Fitting a nanobody to a Stappiaceae Tat pathway signal sequence domain protein

How does a binder grip a surface that mixes charge with grease? On this Tat pathway signal sequence domain protein from Stappiaceae, aspartates, a glutamate and an arginine lie among valines and a phenylalanine, spread over strands and loops. Covering the hydrophobic groups means displacing water from their polar neighbors, which then need new partners.

The target sequence: MRFSQIAAAYATALLMAGTAPAQSQQETPHISLELNKLEASGTACRLSFVMENRSSQDIDAASYEIVVFGKNDVINQMSVFDFGVLPQDKTIVRQFELSNLTCEGTGKLLINGPAGCSTEFVSGHCTTPLSLQSQTSVSLIQ

The starting nanobody: DVQLQASGGGSVQAGGSLRLSCVASQNIPINGTTGWYRQVPGSQRERVALIWEDYTKYAGSVEGRFTISRDNAKNSIYLQMNNLKPEDSAVYYCRAINGRVYWGQGTQVTVSS

Backbone model:
């Protein structure tokens, strides 16, 4: 994996060393999805997501049904968020706007499941696990 | 009652061409992932082609013969199908994602030997 300038230094010693990169078993292939930022947009709230495909394959369509809760866990809306194509080992930023809900009125977001997934069309992204994070006061859960 | 209107199917001899069209009605932008799927009776619906921004992807069985395109000004998605084979016979459905998942009603393609 990944060895920029450190790899150059190890190349100098490589003739000596046993060479196998000492990398821990890293993780199951997954998609990292982070709610990175909320920005007020009039009476709406713009959400910025940072996604990284850490699976072993390109993801053709990364779409999820997302339930948006307001305060006190009251469902405000449910929508399909289309994050689009997610190439292997790429980081992509996607923005979505919640109409009719301010950022201050937003409680949490639930990833309710893959959207439009049928057994024959989106096998990669339908089964690829998500690792969720939020850098905001709004939780991102599944 | 927002709809995708699929059209352009029909009967054609093997080796022929058809062009399918899918017009999204009203004010639904087609700027999300869109595509064409097909279904043979008794089978599950399968992806034929998808387009997202400048990215396209095709089923292996149609690669090089089919071309998906999008015209945002006409709010339309197209599937150009060349060198058609009997195995391409199916009902073809367009699909769009924009806050919801939308399906067209389907258009029949029949390719005779």
């Amino acid at each position: 994996m990944r060895f920029s300038q450190i790899a150059a230094a190890y190349a100098t010693a490589l003739l000596m060393a046993g060479t196998a990169p000492a990398q821990s078993q890293q993780e199951t292939p997954h998609i990292s999805l982070e709610l990175n930022k909320l920005e007020a947009s009039g009476t709406a709230c713009r959400l910025s997501f940072v996604m990284e495909n850490r699976s072993s394959q390109d993801i053709d369509a990364a779409s999820y049904e997302i339930v948006v809760f307001g305060k006190n866990d009251v469902i405000n809306q449910m929508s399909v968020f289309d994050f689009g194509v997610l190439p292997q080992d790429k980081t992509i930023v996607r923005q979505f706007e919640l109409s009719n809900l301010t950022c201050e009125g937003t409680g949490k977001l639930l990833i309710n499941g893959p959207a439009g997934c049928s057994t024959e069309f989106v096998s990669g992204h339908c089964t690829t696990p998500l690792s969720l994070q939020s850098q905001t006061s709004v939780s991102l859960i599944q | 009652d927002v709809q995708l209107q699929a059209s352009g199917g029909g009967s054609v001899q093997a080796g022929g061409s058809l062009r399918l069209s899918c017009v999204a009605s009203q004010n639904i932008p087609i700027n999300g992932t869109t595509g064409w799927y097909r279904q043979v009776p008794g089978s599950q619906r399968e992806r034929v082609a998808l387009i997202w921004e400048d990215y396209t992807k095709y089923a292996g069985s149609v690669e090089g013969r089919f071309t998906i395109s999008r015209d945002n000004a006409k709010n339309s998605i197209y599937l150009q199908m060349n060198n058609l084979k009997p195995e391409d016979s199916a009902v073809y459905y367009c699909r769009a994602i924009n806050g919801r998942v939308y399906w067209g009603q389907g258009t029949q393609v029949t390719v005779s030997s």

Residues are numbered sequentially along each chain, without an antibody numbering scheme. All structures and outcomes here are computed, and none was measured in a lab.

At the start, the binder's CDR1 loop meets target Asp82, CDR2 reaches target Asp60, Val85 and Arg94, and CDR3 lies against target Val80 and Gly116. Each mutant is made from the template, the best design so far, and compared with it.

1. What does Thr33His/Tyr55Phe do in CDR1 and CDR2? It is predicted to be deleterious. In the template, Thr33 touches target Ala61 and hydrogen bonds to target Asp82 through both backbone and side chain, while Tyr55 rests against target Val85. The mutant cannot be placed reliably. Histidine may be too bulky beside the aspartate, but either substitution could be responsible.

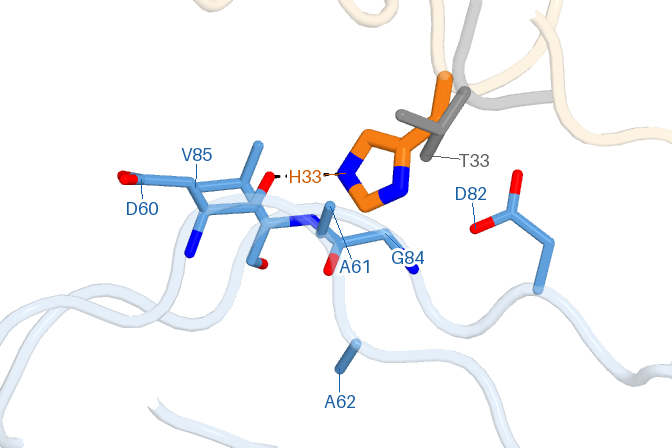
Thr33His near target Ala61 and Asp82, with the old side chain gray, the new one orange and target residues blue. Throughout, dashed lines are the polar contacts of just the one model drawn; the text counts only contacts that most of the models share.

2. How does Arg95Met fare in CDR3? The predicted effect is negative. Binder Arg95 hydrogen bonds to the backbone of target Gly116, which methionine's side chain cannot do. That loss may matter, though the mutant's position is too uncertain to confirm it.

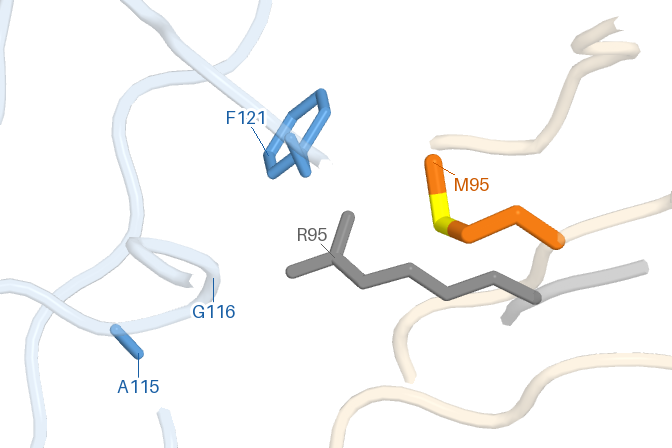
Arg95Met near target Ala115, Gly116 and Phe121.

3. What about two rings, Lys57His/Arg95Phe? The pair is computed to be unfavorable. Lys57, in CDR2, forms a salt bridge with target Asp60, a role that shorter, mostly uncharged histidine should fill poorly. Phenylalanine also lacks Arg95's hydrogen bond donors. No dependable complex emerges, and the two effects cannot be separated.

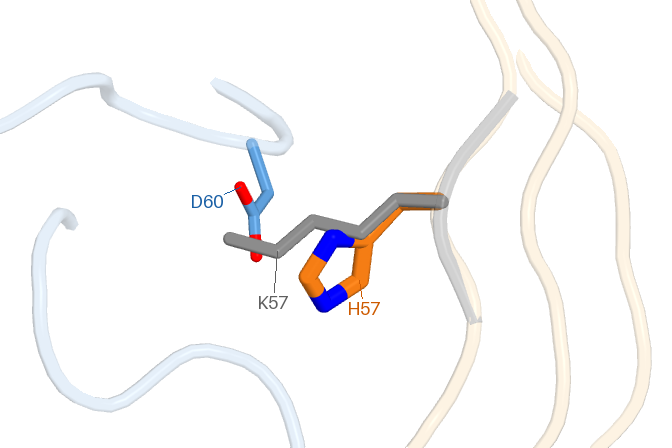
Lys57His beside target Asp60, with the mutant laid onto the template's pose.

4. What happens with Gly99Trp in CDR3? The modelled interface deteriorates. The backbone of binder Gly99 hydrogen bonds to target Ser79 and to the backbone of target Val80. Such a close approach may leave no room for an indole, or may need glycine's flexibility. Where the mutant sits is unclear.

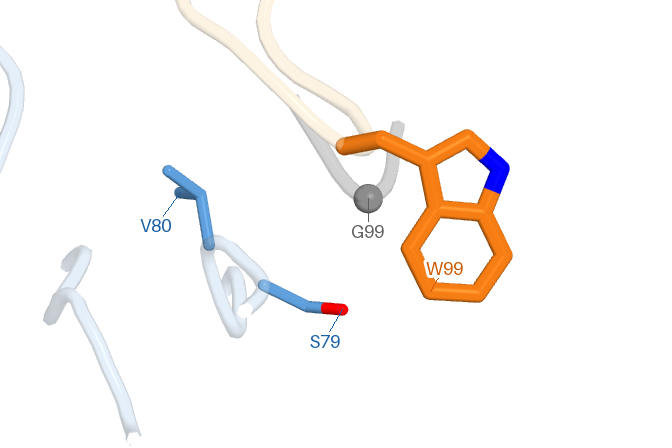
Gly99Trp near target Ser79 and Val80.

5. How does Leu50Tyr/Arg95Gly compare? It is predicted to impair binding, with no trustworthy placement. Tyrosine enlarges a CDR2 side chain already touching target Asp60, and glycine removes the one that reached target Gly116. All three Arg95 replacements so far give up that hydrogen bond, but only methionine was tested alone.

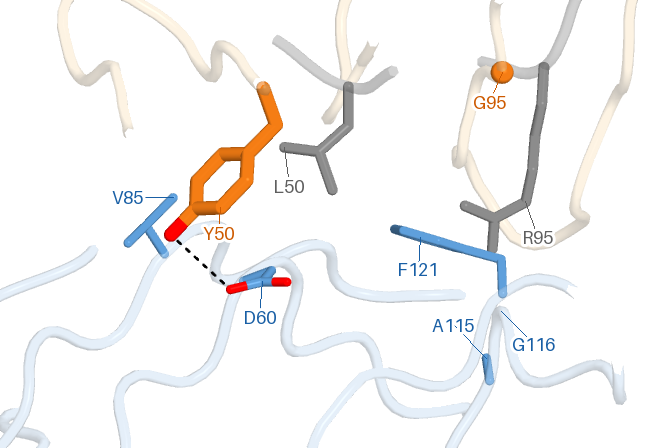
Leu50Tyr/Arg95Gly with target Asp60, Val85, Gly116 and Phe121.

6. What if neighbors change together, as in Gly99Trp/Arg100Val? The combination is predicted to be deleterious. Binder Arg100 only grazes target Val80, so valine might seem a reasonable hydrophobic partner. Yet the complex is again poorly defined, and since Gly99Trp is unfavorable by itself, we learn little about the valine.

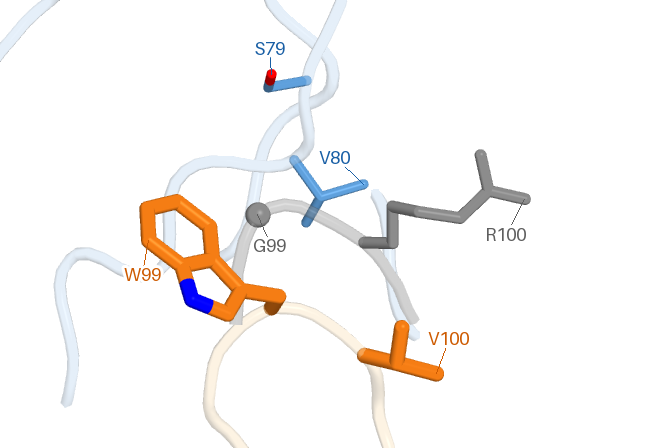
Gly99Trp/Arg100Val near target Ser79 and Val80.

7. How does CDR3 respond to Ile97Asn? The substitution is computed to be unfavorable. Binder Ile97 lies against target Asp82. Asparagine could in principle hydrogen bond there, but no reliable arrangement appears, suggesting that isoleucine's shape and nonpolar surface count for more.

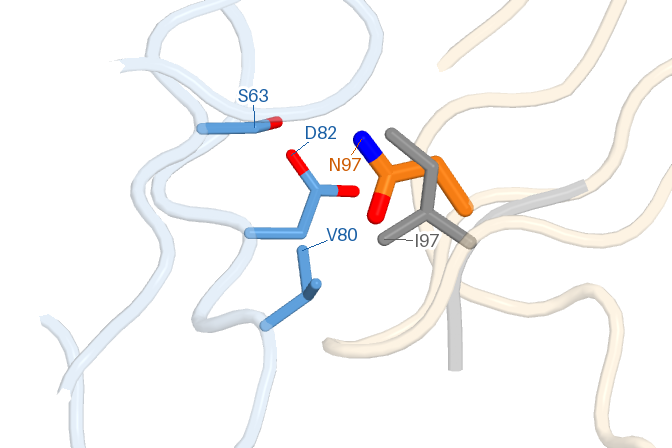
Ile97Asn near target Val80 and Asp82, with the mutant laid onto the template's pose.

8. What does Thr33Pro do to CDR1? The predicted effect is negative, and the docking becomes uncertain. Proline has neither a backbone NH nor a hydroxyl, so it cannot donate threonine's hydrogen bonds to target Asp82. It may also distort the loop.

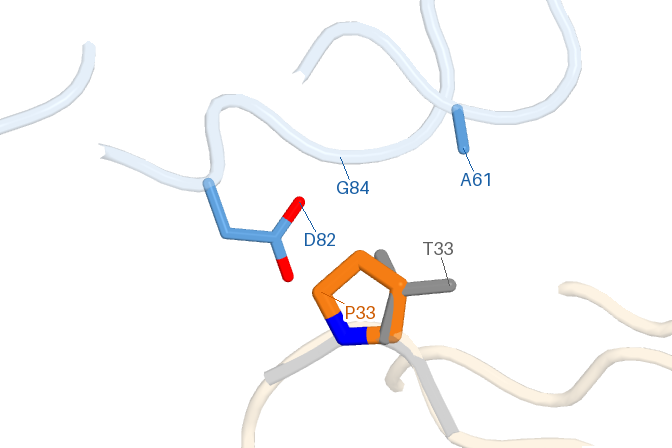
Thr33Pro near target Ala61 and Asp82, with the mutant laid onto the template's pose.

9. What comes of one extra methylene in CDR3, Asn98Gln? The modelled interface improves, and this mutant becomes the template. Neither amide stays in contact with the target, so the contacts do not explain the gain. An effect on loop shape is possible.

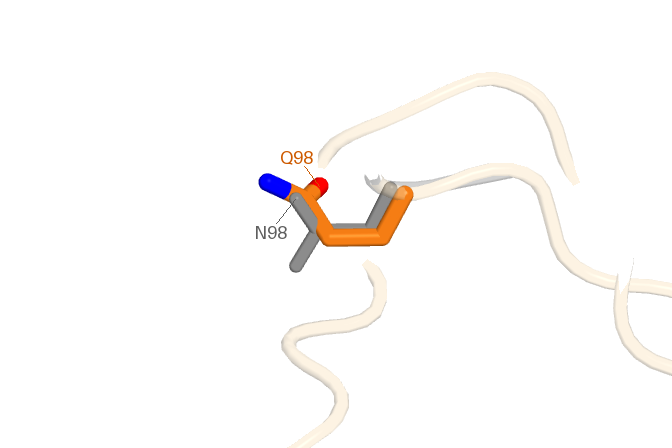
Asn98Gln, with no target residue close enough to be drawn.

10. What about trimming two side chains with Thr33Ser/Glu53Ala? This is predicted to be strongly deleterious, leaving no credible complex. Serine keeps the hydroxyl that could bond to target Asp82 but loses a methyl that may help orient it. Glu53, in CDR2, began with a salt bridge to target Arg94 but has no stable contact in the current template. Neither substitution can be blamed alone.

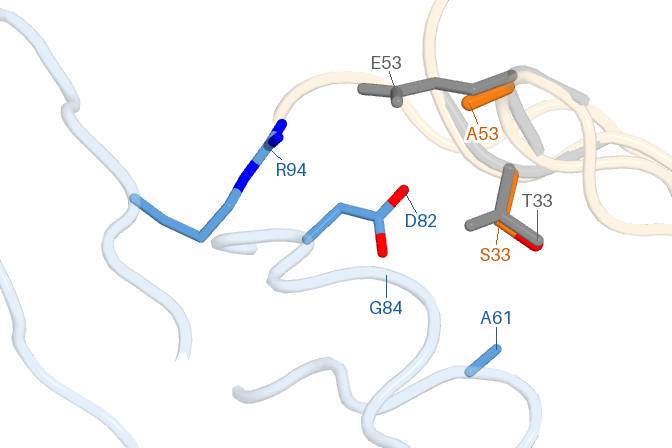
Thr33Ser/Glu53Ala near target Asp82 and Arg94, with the mutant laid onto the template's pose.

11. How does Trp52Ser affect CDR2? It is predicted to impair binding. The template's Trp52 leans against target Arg94, whereas serine makes no lasting contact. Elsewhere, binder Gln44 gains a hydrogen bond to the backbone of target Val122, and binder Lys57 and Ile97 reach target Val85 and Val80, respectively. These additions apparently do not make up for the ring.

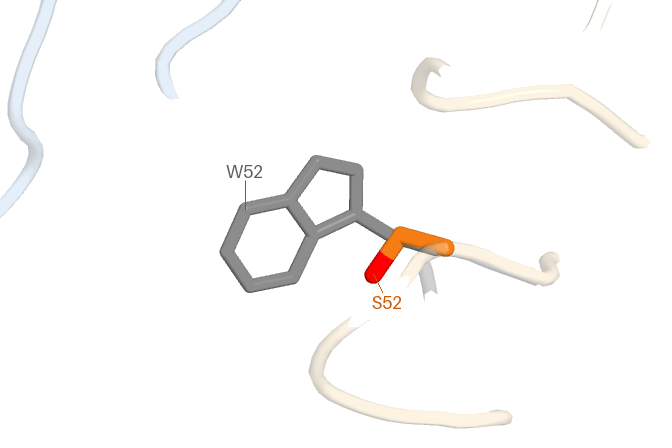
Trp52Ser, with the old binder laid onto the new pose and no target residue near enough to draw.

12. And Trp52Ser/Glu53Arg? The pair is computed to be strongly favorable and becomes the template. Binder Ser52 just brushes target Gly84 and Val85, while Arg53 lies against target Arg94 despite their like charges. Arginines can stack their flat guanidinium groups, so Arg53 may replace the contact that tryptophan supplied. Comparison with mutant 11 credits the arginine when Ser52 is present, but whether it needs that serine is untested.

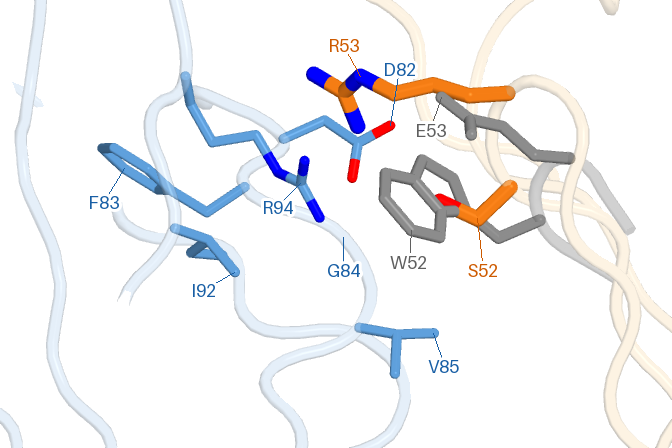
Trp52Ser/Glu53Arg near target Gly84, Val85 and Arg94.

13. What does Val101Ile do in CDR3? The modelled interface deteriorates sharply. Binder Val101 nestles against target Ala115 and Gly116, but isoleucine holds no consistent contact. The nanobody shifts, and its framework Gln44 loses touch with target Glu120. The fit may be too snug for one more carbon.

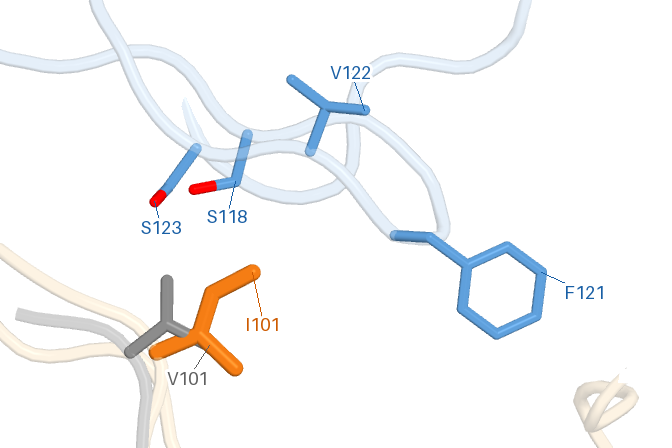
Val101Ile near target Phe121 and Val122, with the old binder laid onto the new pose.

14. How does Arg100Trp fare next door? The predicted effect is strongly negative. Arginine skims target Val80, and tryptophan makes similarly marginal contact with target Val80 and Glu65. So small a change does not explain the outcome, although lost positive charge or an altered loop could contribute.

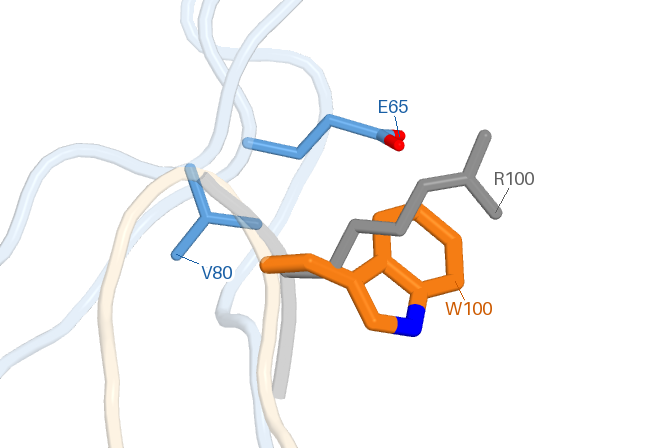
Arg100Trp near target Glu65 and Val80.

15. What happens with Tyr55Leu in CDR2? It is predicted to be beneficial and is carried into the template. Leucine keeps the contact with target Val85, and binder Lys57 now lies against that valine too, giving up its packing against target Asp60 while retaining the salt bridge. A compact aliphatic side chain may let the two share the valine more comfortably.

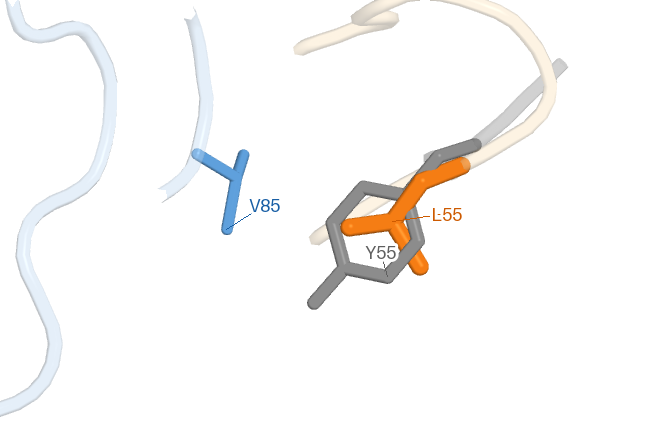
Tyr55Leu beside target Val85.

16. What does Ile97Phe do in CDR3? It is computed to be strongly unfavorable. Isoleucine's contact with target Asp82 gives way to a complex that cannot be modelled with confidence. Polar asparagine and larger phenylalanine both fare worse, which suggests that this position needs the right shape as well as hydrophobicity.

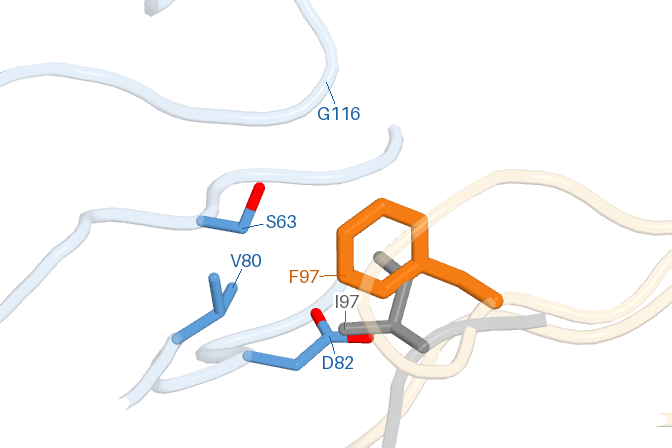
Ile97Phe near target Ser63, Val80, Asp82 and Gly116.

The best design overall is mutant 15, carrying Trp52Ser/Glu53Arg/Tyr55Leu/Asn98Gln. Its modelled interface is confident and ranks far above the starting one, though real binding remains unknown.

Its sequence: DVQLQASGGGSVQAGGSLRLSCVASQNIPINGTTGWYRQVPGSQRERVALISRDLTKYAGSVEGRFTISRDNAKNSIYLQMNNLKPEDSAVYYCRAIQGRVYWGQGTQVTVSS

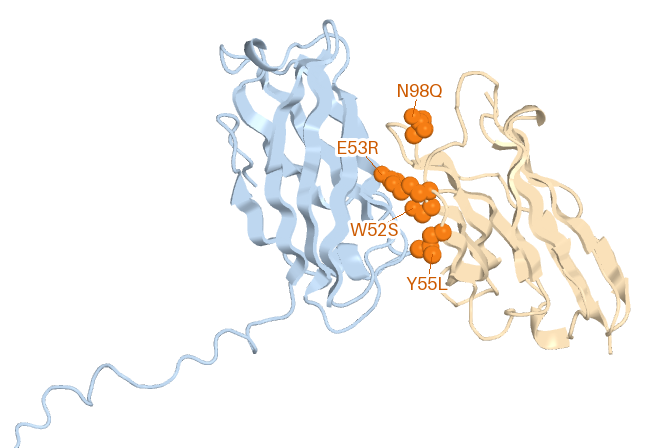
The whole final complex, with the target pale blue, the binder pale orange and side chains that differ from the start as orange spheres.

So what does this target want? The predictions favor a close-fitting core: binder Thr33 hydrogen bonding to target Asp82, Ile97 against the same aspartate, Gly99 pairing backbones with target Val80, and small Val101 against target Ala115 and Gly116. In CDR2 they favor Arg53 against target Arg94, with Ser52 alongside, and aliphatic Leu55 on target Val85.

The modelled complex also matches the target's acids with positive charge. Binder Arg47 and Lys57 form salt bridges with target Asp60, which binder Leu50 also touches. Lys57 additionally reaches target Asp58, and binder Arg45 pairs with target Glu120. Binder Gln44 hydrogen bonds to the backbone of target Thr119, and the binder's aromatic Tyr37 and Trp103 cover target Phe121. These framework residues were never varied, so their importance is inferred from structure alone.

Finally, the predictions favor Gln98 and keeping Arg95 and Arg100 in the binder, although none makes a firm contact in the best design. They argue against extra bulk at binder positions 97, 99 and 101, asparagine at 97, proline at 33, and shrinking Trp52 to serine without the accompanying Arg53.